The surface this binder covers, on an IrrE N-terminal-like domain-containing protein from Erysipelotrichaceae, runs from a sheet and its flanking loops across to helices bearing histidines and acidic side chains. The 64-residue minibinder starts with a short strand paired against the sheet and its helices resting on nearby leucines and tyrosines.

Target sequence: MGFEDFCRQNNICVTRCCLPKTTKGLCYLLEDTYYVLLNWNYSIEVNKQSLKHELIHILKNHFNTDISSEDDCEKEVDMIMPYADQYLQDYGINME

Starting binder sequence: DARYLPLEVPGMRSFAEKAIAKSEDAKQDALHIMTVIYNIAREKGSSQKYIDKFLSIVKLLENN

In silico complex, binder last:
């Protein structure tokens, strides 16, 4: 399944926009749509890593859990990031 | 290092309040972020209650 088709099926809206330099990207859930904002002040390569990071949050359901710790969620994503491409591919997501 | 945040809509006011308490730089970053979120909600035609919520948070950041 291609990336665009995955986003369409899962109501994921990806936008590159101007954000503070302290923020590479952010994601929020509003009315069943995941908004993924990527900071255009960073390179395309950084934006690709940011996108993978936010997609893993979505796949791990970090917006709909009673897990209270942001730190625990970030640790979980950090553990996955070294093999993010394989992880996403196992969900049928091709970032290439 | 820049942060990646899953930002929950019910927690956006708390996010703004924490930024106000932390520093002027944190407040300005939060104001920038919330302004972008507000503008996207308007452009995408989100429900008025969320547009109003986001605008109220922007005003909170501008006024404190």
């Amino acid at each position: 399944m291609g990336f665009e088709d995955f986003c369409r099926q899962n109501n994921i809206c990806v936008t590159r926009c101007c954000l503070p330099k302290t923020t590479k990207g952010l994601c929020y859930l509003l009315e069943d749509t995941y908004y993924v904002l990527l900071n255009w002040n960073y390179s395309i390569e950084v934006n690709k890593q940011s996108l993978k990071h936010e997609l893993i949050h979505i796949l791990k359901n970090h917006f709909n859990t009673d897990i209270s710790s942001e730190d625990d969620c970030e640790k979980e994503v950090d553990m996955i990031m070294p093999y993010a491409d394989q992880y996403l591919q196992d969900y049928g997501i091709n970032m290439e | 290092d820049a942060r990646y945040l899953p930002l929950e809509v019910p927690g956006m006011r708390s996010f703004a309040e924490k930024a106000i308490a932390k520093s002027e730089d944190a407040k300005q970053d939060a104001l920038h972020i919330m302004t972008v979120i507000y503008n996207i909600a308007r452009e995408k035609g989100s429900s008025q209650k969320y547009i109003d919520k986001f605008l109220s948070i922007v005003k909170l950041l501008e006024n404190n």

Every structure and binding change here is a prediction model's estimate, not a measurement. Each mutant is built from and compared with the reference, the best design up to that point.

R3L scores level with the starting design. Binder Arg3 hydrogen-bonds backbone to backbone with target Thr22, and leucine makes the same kind of bond with Lys24. Such bonds need no particular side chain, which may explain the tolerance.

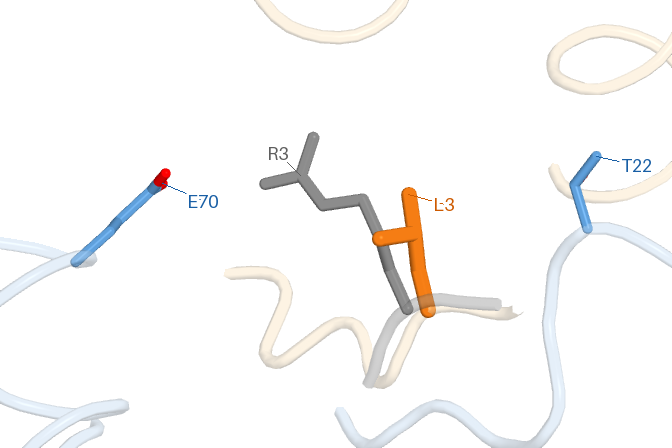
R3L near target Thr22 and Glu70, with the old side chain gray, the new one orange and target residues blue. Here and below, any dashes link polar atoms that lie close in one sampled model; the discussion ignores those that don't recur across predictions.

V9N/I33E also leaves predicted affinity about where it was. Binder position 9 loses its contact with target Leu30, while Glu33 keeps the isoleucine's contacts with target Pro20 and Leu26 and adds a hydrogen bond to Thr23. Gains and losses may cancel, but the binder also shifts on the target, obscuring each replacement's effect.

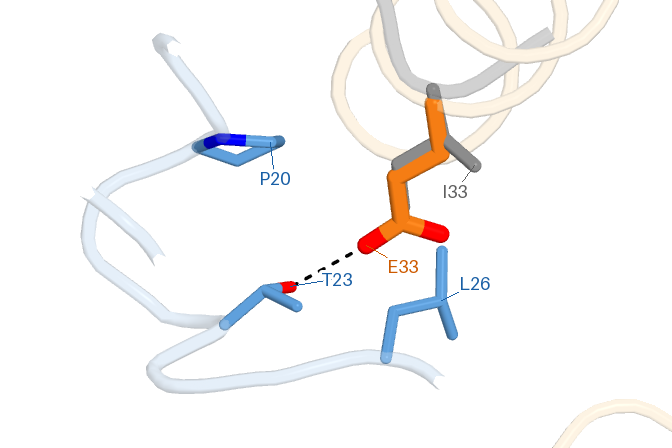
I33E with target Pro20, Thr23 and Leu26.

With Y4P/P6F, predicted affinity rises, and this mutant becomes the reference. Binder Pro4 retains the tyrosine's contacts with target Ser50 and His53 but gives up Lys24. At binder position 6, proline reaches only target His57 and Phe63, whereas phenylalanine also meets His62, Glu70, Cys73 and Glu74. Binder Arg3 gains salt bridges to target Glu74 and Asp78, and the backbone of binder Leu5 bonds to target Glu54. Fuller packing and charge pairing plausibly both help, though the credit cannot be divided between the replacements.

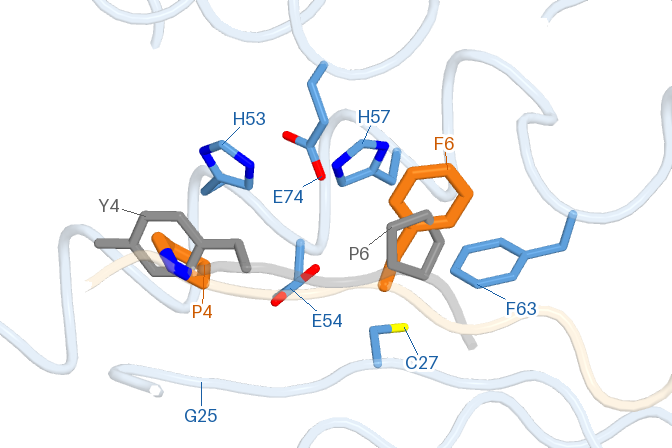
Y4P/P6F with target His53, Glu54, His57, Phe63 and Glu74.

L5V/S46E comes out behind in the prediction. Binder Val5 preserves the leucine's strand pairing with target Gly25 and Cys27 and adds contact with Thr23. Glu46 reaches target Leu30 and hydrogen-bonds to Tyr35, where serine hardly engages the target, but neighboring binder Ser47 loses its backbone bond to target Glu31. An acid placed near Glu31 may be unfavorable, although either replacement could be responsible.

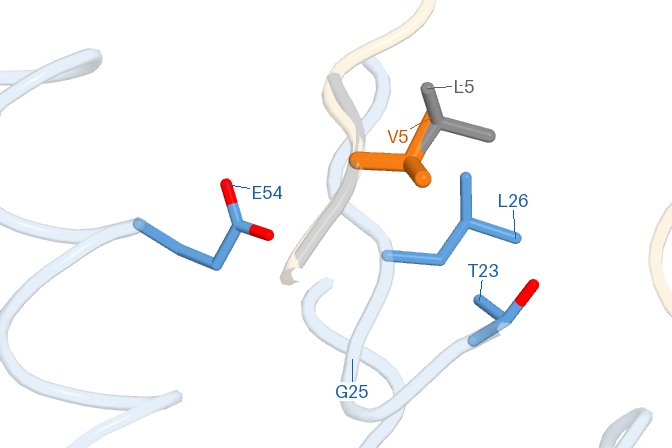
L5V with target Thr23, Gly25, Leu26 and Glu54.

F6N is predicted to destabilize the complex. Asparagine hydrogen-bonds to target His57 and Glu74 and still touches Phe63, but most of the ring's packing disappears, as do binder Arg3's backbone bonds to target Thr22 and Lys24. The new polar bonds apparently cannot replace the buried surface.

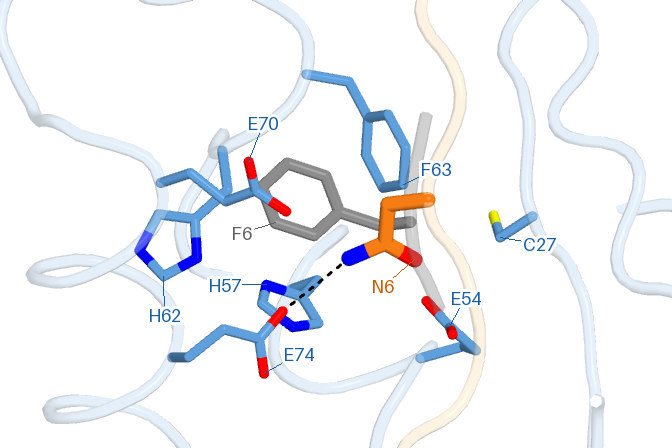
F6N with target His57, Phe63 and Glu74.

I40R makes little difference to the prediction. Arginine lies against target Tyr35 and Leu37 as isoleucine does and adds a hydrogen bond to Thr15. Its long aliphatic stem probably stands in for the hydrophobic side chain. The reference keeps Ile40.

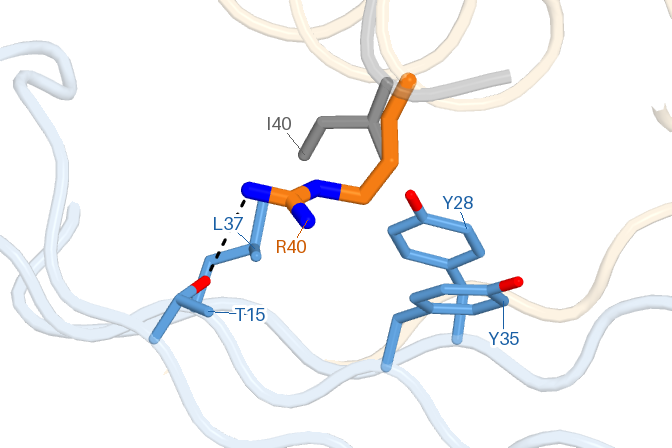
I40R with target Thr15, Tyr35 and Leu37.

F6S scores below the reference. Serine offers a hydrogen bond to target Glu54 but retains only Phe63 among the ring's packing partners. Like asparagine, it seems too small and polar to fill this site.

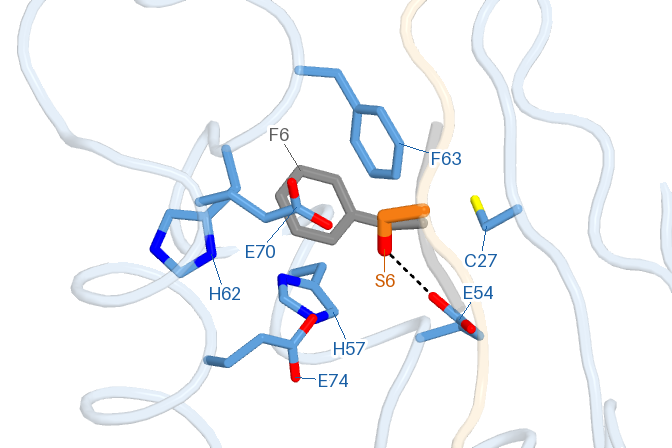
F6S with target Glu54, His57 and Phe63.

Predicted affinity also falls with F6R. Arginine rests on target His57 and Phe63 and bonds to the backbone of His62, but loses the ring's contacts with Glu70, Cys73 and Glu74. Despite those nearby acids it forms no salt bridge, suggesting that length and positive charge are poor substitutes for the ring's shape.

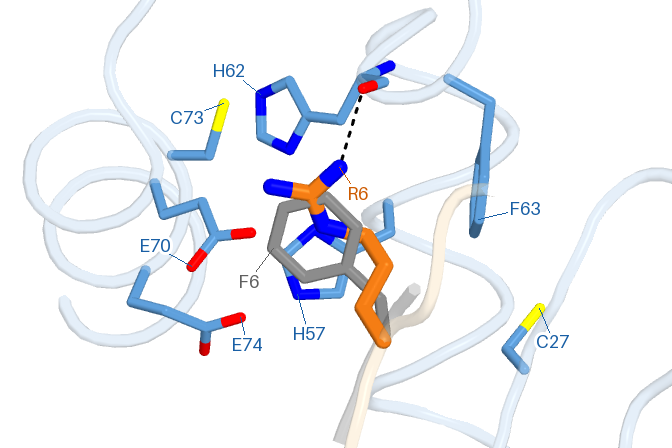
F6R with target His57, His62, Phe63 and Glu74.

L7F/H32P is predicted to weaken the complex. Binder Phe7 keeps the leucine's contact with target Leu26 and its backbone pairing with Cys27. Pro32 touches only target Pro20, giving up the histidine's packing against Cys18 and Leu19 and its bond to the Cys18 backbone. The salt bridge from binder Arg3 to target Glu74 also goes. Proline may strain the binder's second helix, but the larger residue at position 7 could contribute too.

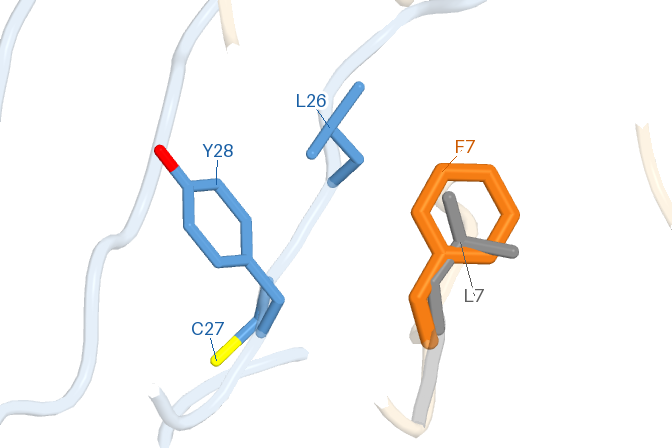
L7F with target Leu26, Cys27 and Tyr28.

L7Y/D29P likewise trails the reference in the prediction. Binder Tyr7 loses both the Leu26 contact and the Cys27 pairing, merely grazing the target. Pro29 stays against target Pro20 but lacks the aspartate's hydrogen bond to Thr22, and both salt bridges from binder Arg3 vanish. The strand appears loosened, though neither replacement can be blamed alone.

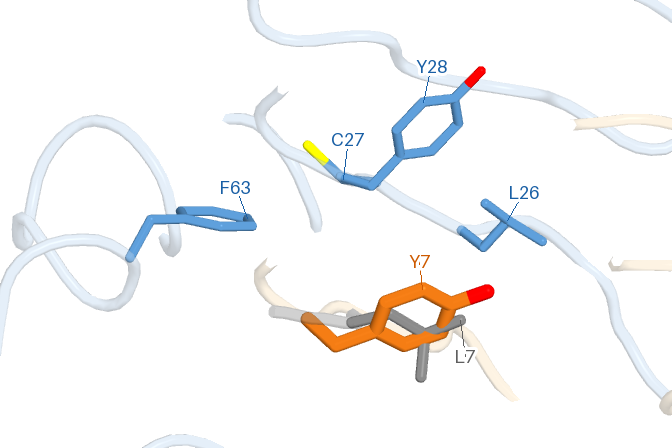
L7Y with target Leu26, Cys27, Tyr28 and Phe63.

E8R is predicted to stabilize the complex and is carried forward in the new reference. Glutamate only brushes the target loop around His62 and Thr65, while arginine hydrogen-bonds to the backbones of His62, Thr65 and Ser68. Its guanidinium group can donate to several carbonyl oxygens, which a carboxylate cannot do, and positive charge probably suits the acidic helix nearby.

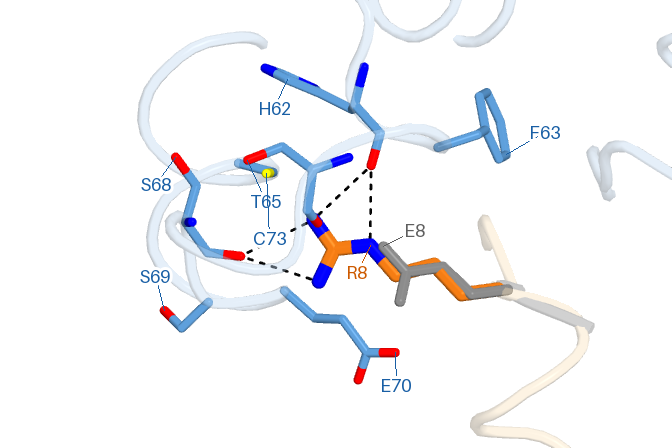
E8R with target His62, Thr65, Ser68 and Glu70.

L7N scores far below this reference. Asparagine still touches target Leu26 and pairs with Cys27, so the contacts do not explain the drop. One possibility is that a polar amide is costly to bury where leucine provides a close hydrophobic fit.

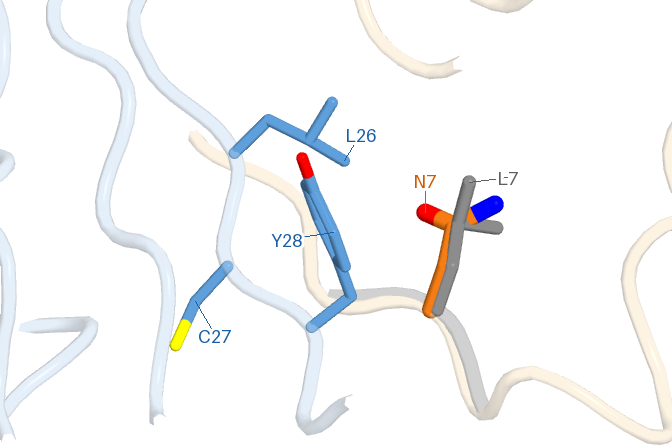
L7N with target Leu26, Cys27 and Tyr28.

For I37L, predicted affinity holds steady. The binder's new leucine keeps the isoleucine's contact with target Tyr28 and loses the one with Leu26. Either aliphatic shape seems adequate, and the reference is unchanged.

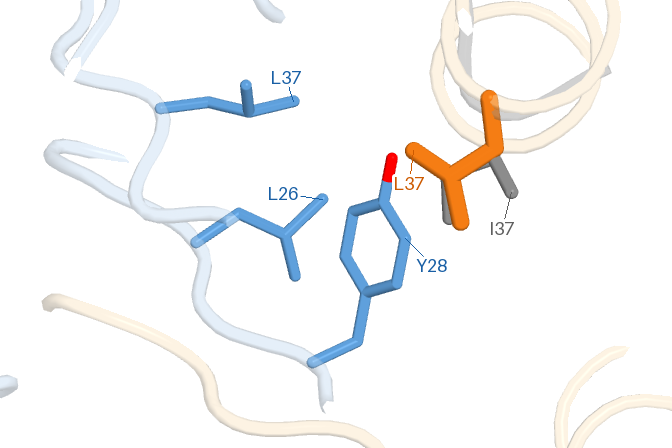
I37L on the binder, with target Leu26, Tyr28 and Leu37.

V36R comes out roughly even in the prediction. Valine sits on target Leu19, whereas arginine reaches Cys17 and hydrogen-bonds to the backbone of Cys18. The exchange of one contact for others appears to bring no net benefit, so Val36 stays.

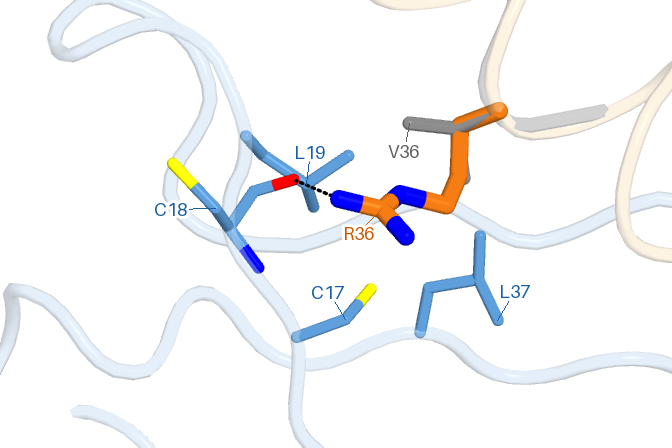
V36R with target Cys17, Cys18 and Leu19.

S47K has no appreciable effect on predicted binding. Lysine keeps the backbone bond to target Glu31 but trades serine's side-chain hydrogen bond for simple packing, and binder Arg8 loses its bond to target Thr65. No salt bridge forms with Glu31, perhaps because a flexible lysine is equally at home in water.

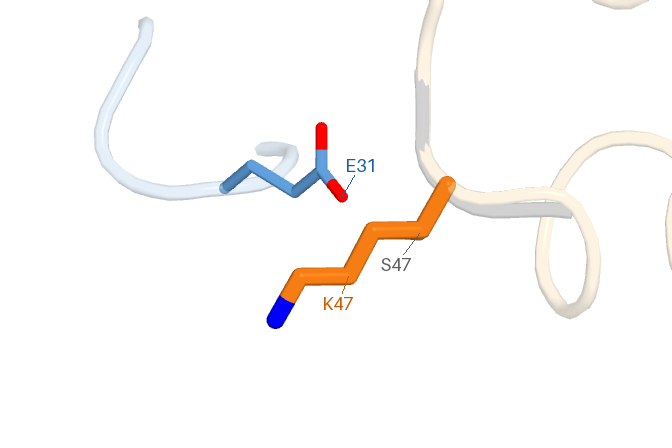
S47K with target Glu31.

F6W lowers predicted affinity. Tryptophan keeps nearly all of phenylalanine's packing and hydrogen-bonds to target His57 and Glu74, so lost contacts offer little explanation. The larger ring may fit less comfortably. Taken with the polar replacements, this suggests a site selective for size and shape as well as hydrophobicity.

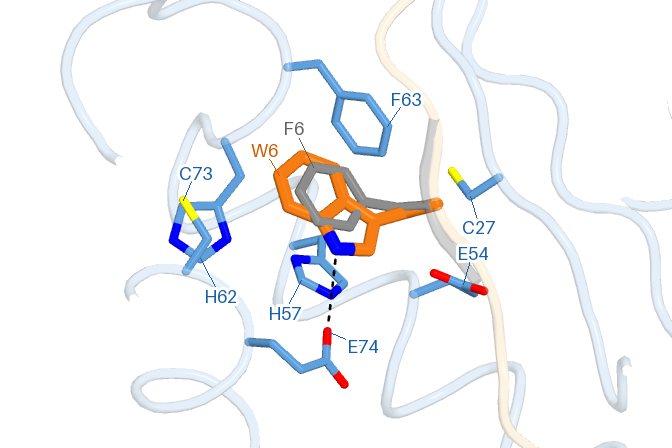
F6W with target His57, His62, Phe63, Cys73 and Glu74.

K44R scores alongside the reference. Both side chains lie against target Tyr35, as might be expected of two long, positively charged residues, and arginine finds no additional partner.

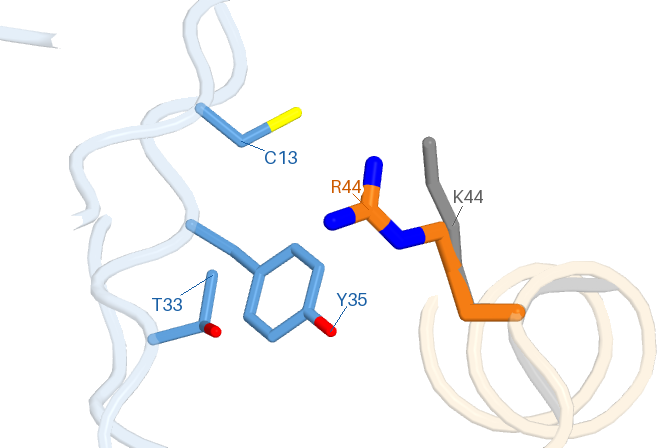
K44R with target Cys13, Thr33 and Tyr35.

K44L is also neutral in the prediction. Leucine maintains the contact with target Tyr35, suggesting that charge matters little here. Elsewhere, binder Arg8 loses its bond to target Thr65 while gaining packing against Phe63 and Thr65. The reference retains Lys44.

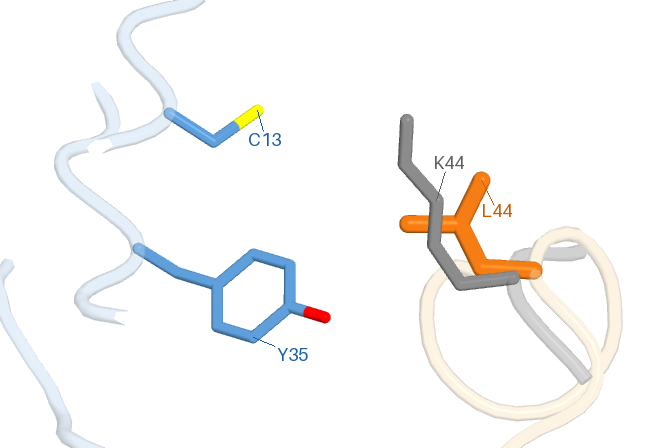
K44L with target Cys13 and Tyr35.

The best design overall carries Y4P/P6F/E8R. It scores far above the starting design, and its interface is predicted with confidence.

Final binder sequence: DARPLFLRVPGMRSFAEKAIAKSEDAKQDALHIMTVIYNIAREKGSSQKYIDKFLSIVKLLENN

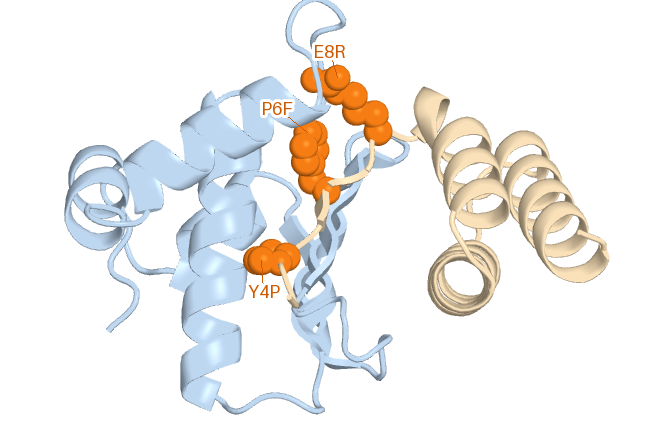
The whole final complex, with the target pale blue, the binder pale orange and side chains that differ from the start as orange spheres.

Against this target, the predictions favor a short binder strand whose positions 5 and 7 pair with the backbone of target Gly25 and Cys27, with side chains chosen closely around it. Position 6 does best with phenylalanine among target His57, His62, Phe63 and the helix carrying Glu70, Cys73 and Glu74. Position 7 favors leucine against target Leu26, and position 8 favors arginine donating hydrogen bonds to the loop from His62 to Ser68. Binder Pro4 and the salt bridges from Arg3 to target Glu74 and Asp78 belong to the best arrangement, although their separate contributions are unresolved.

The binder's helices and the loop after the second cover target Leu19, Tyr28, Glu31, Tyr35 and Leu37 and appear more forgiving: the single replacements at binder positions 36, 37, 40, 44 and 47 leave predicted affinity about the same, even when they add a hydrogen bond. The predictions argue most strongly against asparagine at binder position 7, and also against small polar residues, arginine or tryptophan at position 6. Aromatics at 7, prolines at 29 or 32, valine at 5 and glutamate at 46 deserve caution, though each appears only in an unfavorable pair.